The target is a SnoaL-like domain-containing protein from Sphingomonadaceae: MATAPQSTGIDRAISADDRWKLHDLVSEHWARVDRISSGCASEFYEADATMRIGALVRDGQTSISEYFADRRNQEDESGRRTRHAISGLVVSATDADACALRFLAVVHAGTGDLPFSSGPPATIADFTATCRRQCDGRWLITDIHAAVIFVGPGAASHAK

The starting design is a 63-residue minibinder: KRLTEEELKEILEEIMEEAAEDDENLEFDDEDFDALFIIFMLYPDPKNYEDLEKIVKEYLFYF

Here is the predicted structure of the unmutated complex.
Amino acid sequence: MATAPQSTGIDRAISADDRWKLHDLVSEHWARVDRISSGCASEFYEADATMRIGALVRDGQTSISEYFADRRNQEDESGRRTRHAISGLVVSATDADACALRFLAVVHAGTGDLPFSSGPPATIADFTATCRRQCDGRWLITDIHAAVIFVGPGAASHAK
Amino acid sequence: KRLTEEELKEILEEIMEEAAEDDENLEFDDEDFDALFIIFMLYPDPKNYEDLEKIVKEYLFYF
Repeated sequence: MATAPQSTGIDRAISADDRWKLHDLVSEHWARVDRISSGCASEFYEADATMRIGALVRDGQTSISEYFADRRNQEDESGRRTRHAISGLVVSATDADACALRFLAVVHAGTGDLPFSSGPPATIADFTATCRRQCDGRWLITDIHAAVIFVGPGAASHAK
Repeated sequence: KRLTEEELKEILEEIMEEAAEDDENLEFDDEDFDALFIIFMLYPDPKNYEDLEKIVKEYLFYF
């Protein structure tokens, strides 16, 4: 009677389905921020999630939701719109139901009617995040961190 | 009267310190200072304190 093969680290690997779900999470998260999709990006966060984006620190999904609402209100007042070009997404398992993400965001901003005049990015930022798999198989963000790498002259809404 | 680079750094430090005192959700580090200083130096010509405060407040939404 042959014994079952013993797993050697593969049990902790992120499955292909999980990788697709995590890519979709990141894509849809920024699509909501950029108003490509309806809804709020805060829906992708756990209740106790934490956020550090530049100088902004938020503790809890409610506080994170308030940040995204404040961002949207600022955009409504100024007419600013953004697009986040996300690239280099790497997914690393950290536990049976947890992973780390890292990706690059190139942020373009403009004001007025489409199409906007092209220009250098408003910012380029390194993002890291941690995520946890839920009972129903969805993934949610538990922590997200952005570090600014480049800033451009069009970052502020009143630069012109 | 045009502000010197040193005067701009002092004003930026004041604004960041005051903003962090007023809002527990704000924590500026050296990276934030450097980014904001680059933005200050990219603006043409003398800025009054109010314009510099606006730049710092908007920084929260650059990402």

The site combines a target strand running from Arg52 to Arg58, a nonpolar patch around Val148 and Val151, and a pocket lined by Ile53 and Ala125, with Arg71 and His84 close by. Binder residues 25 to 29 form a loop along the strand, the second helix covers the patch, and the C-terminal Phe63, just beyond the third helix, occupies the pocket. All structures and outcomes here come from comparing computer predictions of the complex, and none is measured. Each variant is made from the best design so far, called the parent.

## Variant 1

With Asp29Thr, Glu31Arg and Phe63Ile, the design ranks about the same, and the parent is kept. Threonine gives up the loop's salt bridge from position 29 to target Arg52, while Arg31 retains a hydrogen bond to the backbone of target Val148. Ile63 still meets target Ile53 and Val148 and keeps its backbone bonds to Arg71 and His84, so the pocket may not strictly require a ring.

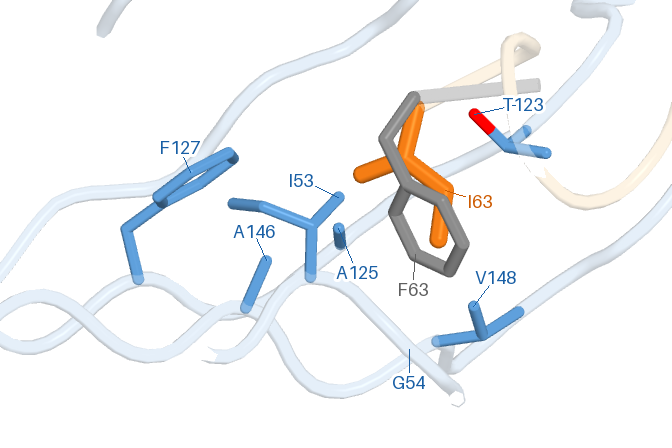
Phe63Ile, with the old side chain in gray, the new one in orange, and target residues including Ile53, Phe127 and Val148 in blue. The close-ups each come from a single predicted structure, whose polar contacts are dashed; a bond that most other predictions lack is treated as absent in the text.

## Variant 2

Glu58Asp and Phe61Leu, both in the third helix, rank lower. Asp58 exchanges a hydrogen bond with target His158 for bonds with Ser157. Phe61 lies against Tyr67, Asp70, Arg71 and Gln74 of a target helix, whereas leucine misses Tyr67 and Asp70. Losing the broad aromatic face is a plausible cost, although neither replacement is tested alone.

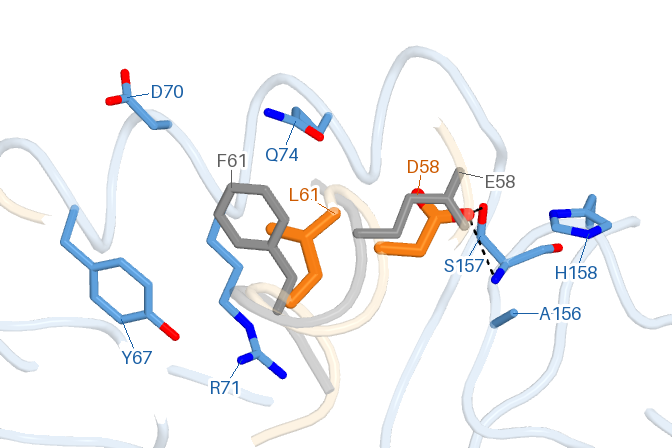
Phe61Leu and Glu58Asp with target Tyr67, Asp70, Arg71, Gln74, Ser157 and His158.

## Variant 3

Tyr43Leu with Lys54Ser ranks far worse, and the binder can no longer be placed reliably. In the parent, loop residue Tyr43 rests on target Ala159, and Lys54 in the third helix has no lasting target contact. So little contact does not explain so large a fall.

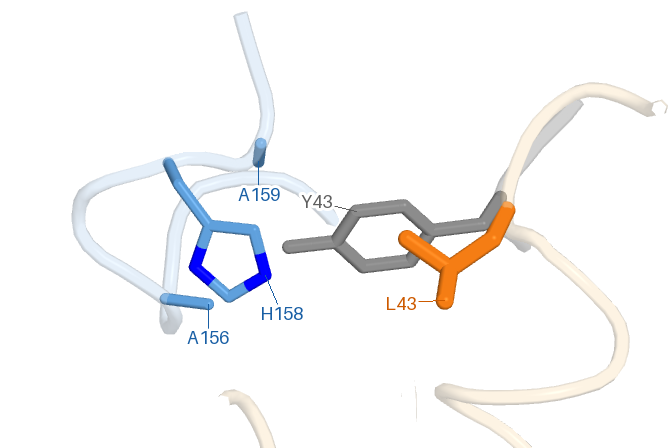
Tyr43Leu, laid onto the parent's pose, near target Ala156, His158 and Ala159.

## Variant 4

Leu26Met, Glu58Phe and Tyr62Leu make the modelled interaction much weaker. The original residues touch target Leu56, hydrogen-bond to His158 and cover Ala155 and Ala156, respectively. The prediction settles on no dependable arrangement for the new ones, so the cause remains open.

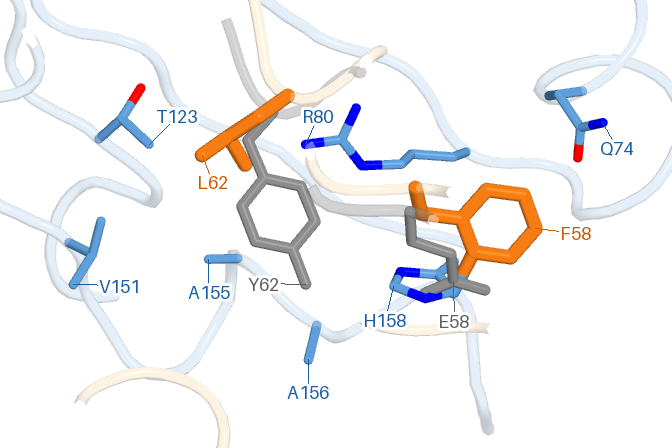
Tyr62Leu and Glu58Phe with target Arg80, Thr123, Ala155, Ala156 and His158.

## Variant 5

Glu31Arg, Tyr43Glu and Tyr62Ile rank higher, and all three pass into the new parent. Arg31 lies against target Ala147 and Val148, as glutamate does, while Glu43 lets go of target Ala159. Near the binder's tip, Ile62 packs against target Thr123 and Ala155, and its backbone hydrogen bond moves from Thr123 to Arg80. Binder Phe61 also reaches target Leu56. The tail may sit better, but the gain belongs to the whole set.

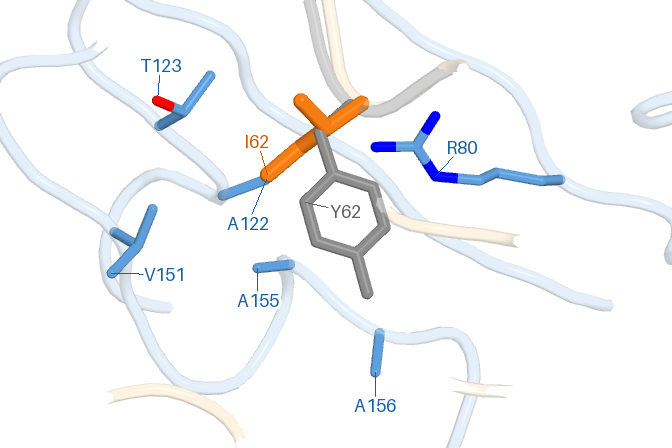
Tyr62Ile among target Arg80, Thr123, Ala155 and Ala156.

## Variant 6

The modelled interaction gets stronger with Asn25His and Ile62Met, and both are carried forward. His25 keeps the loop's backbone pairing with target Val57 and adds a hydrogen bond to that residue's backbone. Long, flexible Met62 extends beyond target Thr123 and Ala155 to Arg80, Ala109 and Ala122. Either the added bond or the wider packing could be responsible.

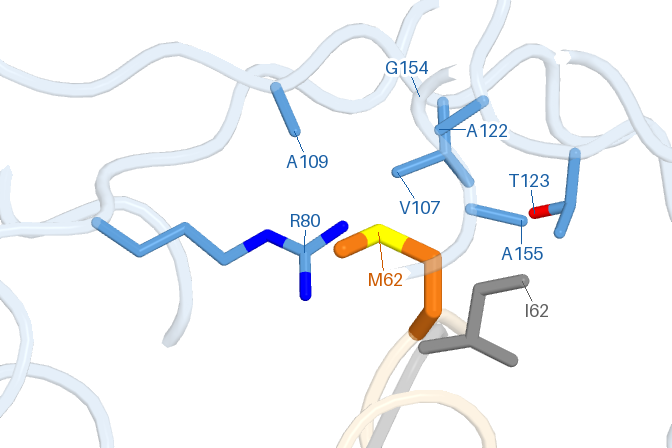
Ile62Met with target Arg80, Ala109, Ala122, Thr123 and Ala155.

## Variant 7

Combining Arg31His, Ala35Val and Glu58Asp ranks far lower. In the second helix, His31 trades packing against target Ala147 and Val148 for a hydrogen bond to the Val148 backbone, while Val35 puts more bulk against that same residue. Asp58 loses glutamate's bond to the backbone of target Ser157. Binder Phe61 also loses its contact with target Leu56 and its bond to Arg71, suggesting a wider shift.

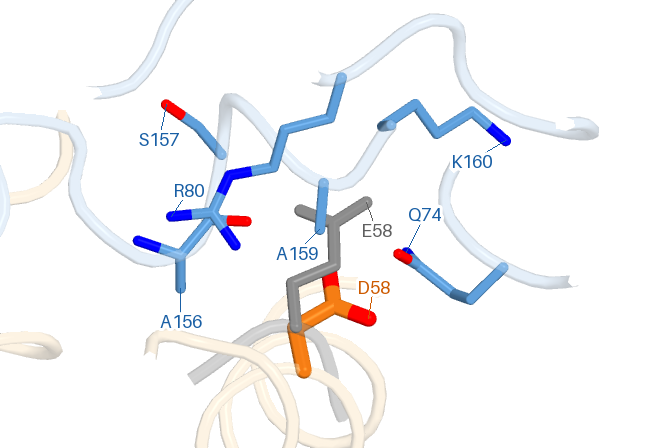
Glu58Asp near target Gln74, Arg80, Ala156 and Ser157.

## Variant 8

Arg31Ile, Ile38Val and Phe63Trp rank far worse, leaving no trustworthy model of the complex. Tryptophan may be too large for the pocket at target Ile53 and Ala125. The other replacements, however, alter side chains that cover target Val148 and Val151, and could matter as much.

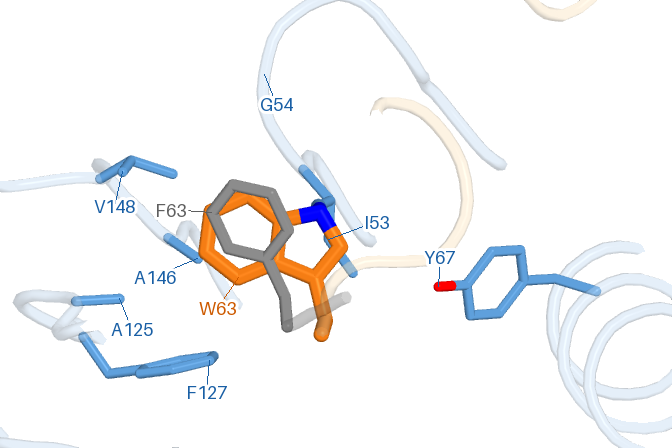
Phe63Trp with target Ile53, Gly54, Ala125, Phe127 and Val148.

## Variant 9

With Glu27Lys and Tyr59Gln, the modelled interaction gets much weaker. Reversing the charge at loop position 27 removes a salt bridge to target Arg52, though the backbone bonds to Arg52 and Ala55 survive. Tyr59, in the third helix, only grazes target Val148 and Ala155, and glutamine grazes Ala155 alone. The ring might instead support the binder's own fold, which these contacts cannot show.

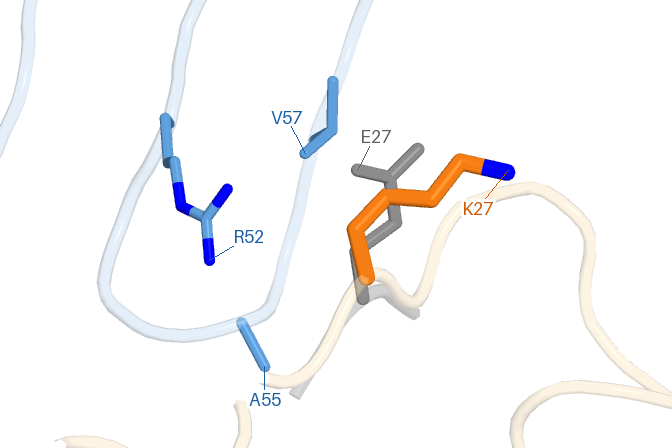
Glu27Lys beside target Arg52, Ala55 and Val57.

## Variant 10

Glu24Pro, Ala35Val and Tyr59Ala rank far below the parent. Loop position 24 has no stable target contact before or after, and Ala59 only brushes the surface. Val35 now reaches target Val151, but binder Arg31 comes away from target Ala147 and Val148. Crowding under the second helix, a stiffened loop and the missing tyrosine are all possible causes.

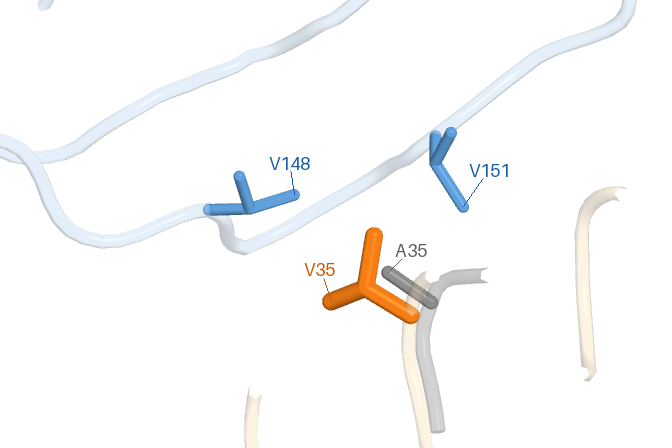
Ala35Val against target Val148 and Val151.

## Variant 11

Pairing Glu27Lys with Arg31His ranks worse. Lys27 again forfeits the salt bridge to target Arg52, although binder Asp32 gains one. His31 bonds to the backbone of target Val148 but lacks arginine's packing there and on Ala147, as in variant 7. Binder Ala35 and Leu42 lose touch with target Val148 and Pro153, so the second helix may be less well seated.

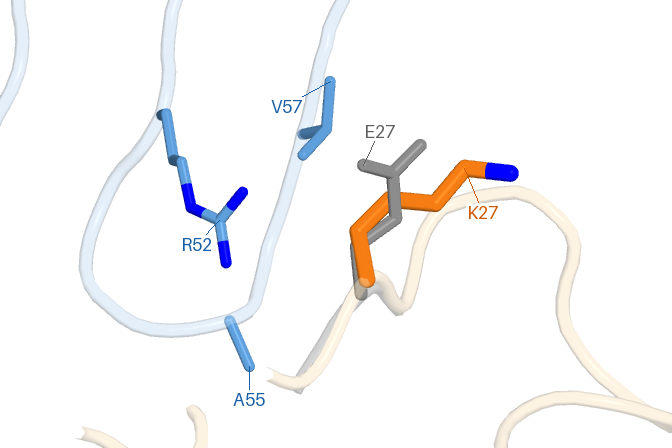
Glu27Lys with target Arg52, Ala55 and Val57.

## Variant 12

Pro46Leu, Leu52Ala and Met62Ile leave the ranking essentially unchanged, and the parent stays. Binder positions 46 and 52 make no persistent target contact in either form. Ile62 covers less than methionine but still meets target Ala122, Thr123 and Ala155. Both side chains seem acceptable, which hints that His25 contributes to the gain in variant 6.

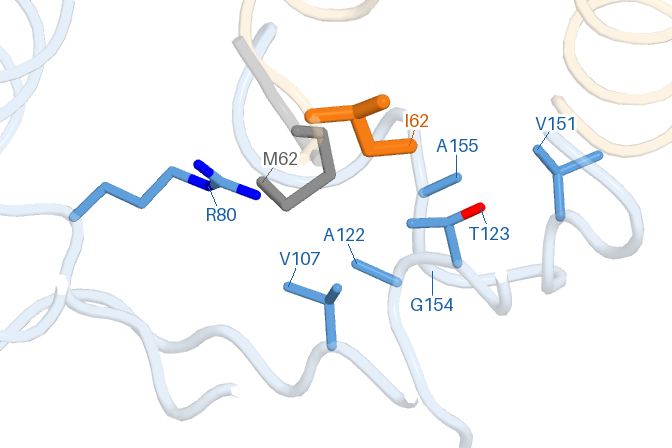
Met62Ile among target Arg80, Ala122, Thr123 and Ala155.

## Variant 13

The design carrying Ile39Leu, Ile55Leu and Tyr59Asp ranks much lower. Leu39 preserves the contacts with target Val151 and Ala155, while Leu55 draws back from target Ala156 and Asp59 settles against it. A charge beside this nonpolar surface may be costly. Glutamine and alanine at 59 also accompany large falls, so loss of the tyrosine is a common suspect, though never isolated.

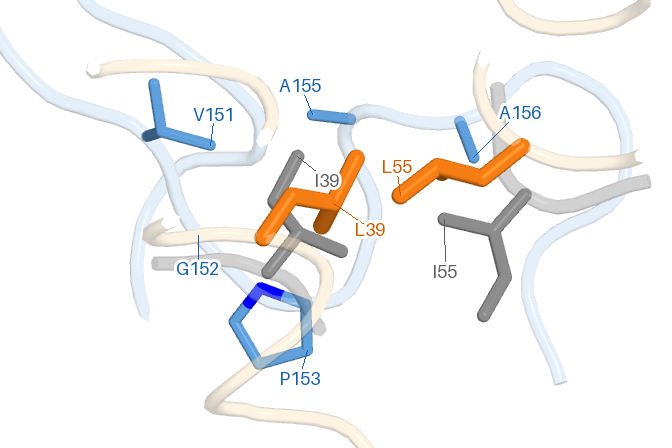
Ile39Leu and Ile55Leu near target Val151, Ala155 and Ala156.

## Variant 14

Glu27Ser and Arg31Ile greatly weaken the modelled interaction, and the binder's position becomes uncertain. Serine cannot form a salt bridge with target Arg52, and branched isoleucine may fit poorly where arginine lies along target Ala147 and Val148. Ile31 also appears in variant 8, with a similar result.

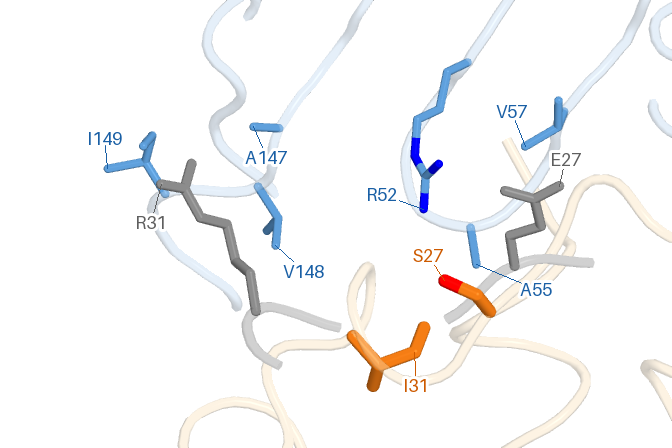
Glu27Ser and Arg31Ile, overlaid on the parent's pose, with target Arg52, Val57, Ala147 and Val148.

## Variant 15

Ile38Met with Met62Val ranks far worse. Met38 still touches target Val151, but Val62 keeps only target Thr123 and Ala155, losing Arg80, Ala109, Ala122 and the backbone bond to Thr123. Valine may be too short for a space that accepts isoleucine and methionine, although a cost from Met38 cannot be excluded.

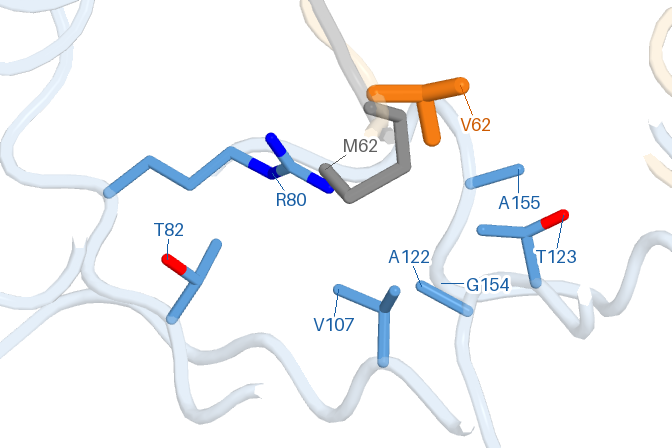
Met62Val with target Arg80, Ala122, Thr123 and Ala155.

## Variant 16

Phe28Ser and Phe63Val together rank far lower. In the loop, serine retains little of the ring's contact with target Ala55. In the pocket, valine touches target Ile53 and Phe127 but loses Gly54, Ala125, Val148 and the backbone bond to His84. Both replacements remove nonpolar bulk, probably leaving the interface underfilled.

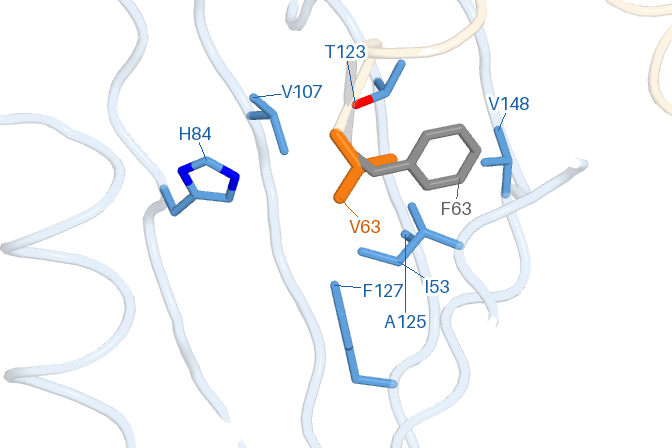
Phe63Val among target Ile53, His84, Ala125, Phe127 and Val148.

## Variant 17

Leu26Ile and Glu27Lys rank better, and this variant becomes the parent. Ile26 only skims target Ala55 and Leu56, where leucine packs against Leu56. Lys27 loses the salt bridge to target Arg52 but keeps its backbone bonds and its contact with Val57. These contacts do not explain the gain. Lysine can evidently be accommodated, which shifts suspicion in variants 9 and 11 toward the accompanying replacements.

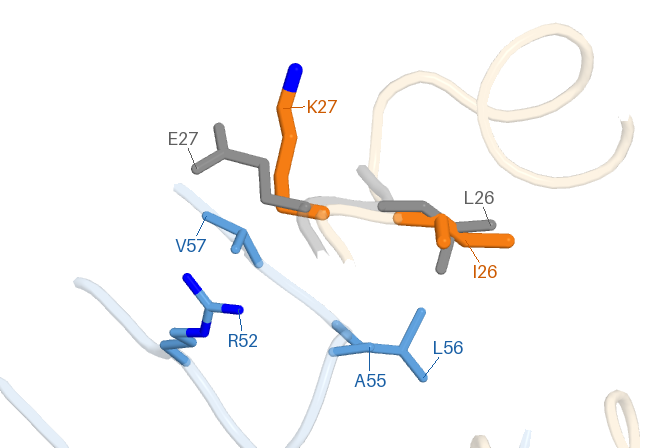
Glu27Lys and Leu26Ile along target Arg52, Ala55, Leu56 and Val57.

## Variant 18

Asp51Glu and Phe63Leu weaken the modelled interaction. Glu51, in the third helix, makes only glancing contact with target His158. Leu63 stays in the pocket but loses target Gly54 and the backbone bond to His84, and binder Arg31 parts from target Ala147 and Val148. Leucine may position the tail less well than the flat ring.

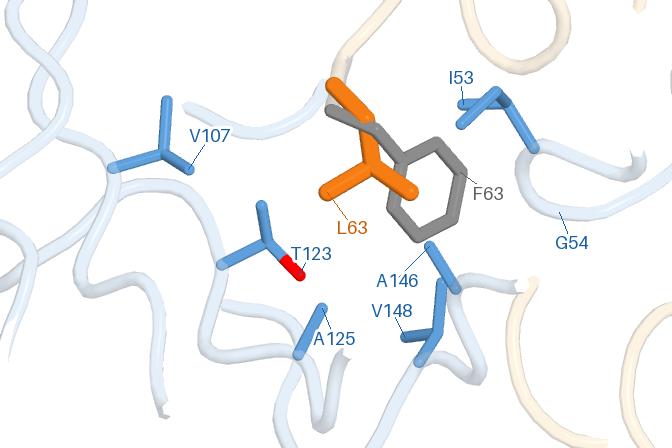
Phe63Leu with target Ile53, Gly54, Thr123, Ala125 and Val148.

## Variant 19

With Glu24Lys and Phe63Leu, the design ranks lower. Neither residue at loop position 24 engages the target steadily. Leu63 keeps the bond to target His84 this time, yet misses Gly54 and Val148, and binder Arg31 again leaves target Val148. Falls with two different partner replacements suggest that the leucine itself is unfavorable.

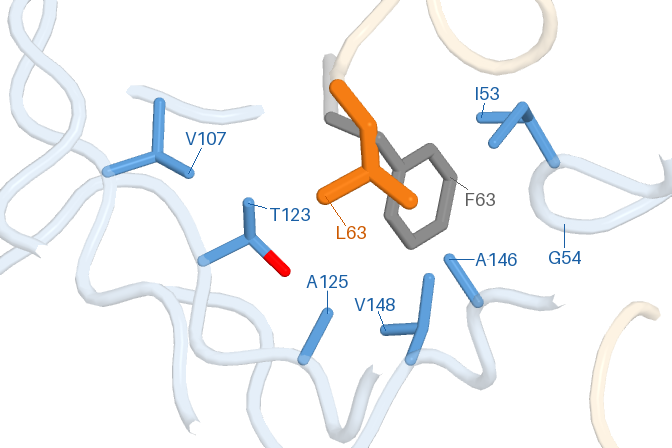
Phe63Leu near target Ile53, Gly54, Ala125 and Val148.

## What the predictions favor

The best design is variant 17, which ranks far higher than the start: KRLTEEELKEILEEIMEEAAEDDEHIKFDDRDFDALFIIFMLEPDPKNYEDLEKIVKEYLFMF

It carries Asn25His, Leu26Ile, Glu27Lys, Glu31Arg, Tyr43Glu and Tyr62Met.

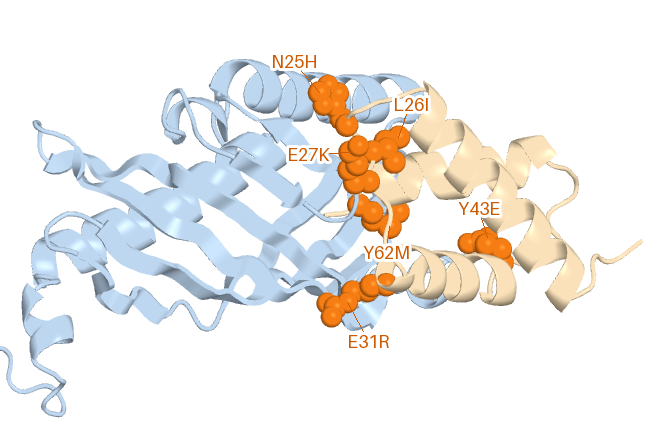
The final complex, with the target in pale blue, the binder in pale orange and side chains that differ from the start as orange spheres.

The predictions favor a large, nonpolar binder tail whose backbone hydrogen-bonds to target Arg71, Arg80, His84 and Thr123. Binder Phe61 spreads across the target helix, methionine or isoleucine at 62 covers target Ala122 and Thr123, and binder Phe63 fills the pocket. Isoleucine at 63 is tolerated in one combination, whereas variants with leucine, valine or tryptophan there, valine at 62 or leucine at 61 rank lower.

Along the target strand, the favored loop pairs through the backbones of positions 25 and 27, with His25 adding a hydrogen bond. Position 27 need not be acidic, and binder Asp29 and Asp32 supply the salt bridges to target Arg52. Over the patch from target Ala147 to Pro153, the predictions favor long Arg31, small Ala35 and nonpolar Ile38, Ile39 and Leu42 on the binder. They argue against histidine or isoleucine at 31, valine at 35 and replacing Tyr59, despite its slight contact. Since every variant combines replacements, each of these preferences is an inference.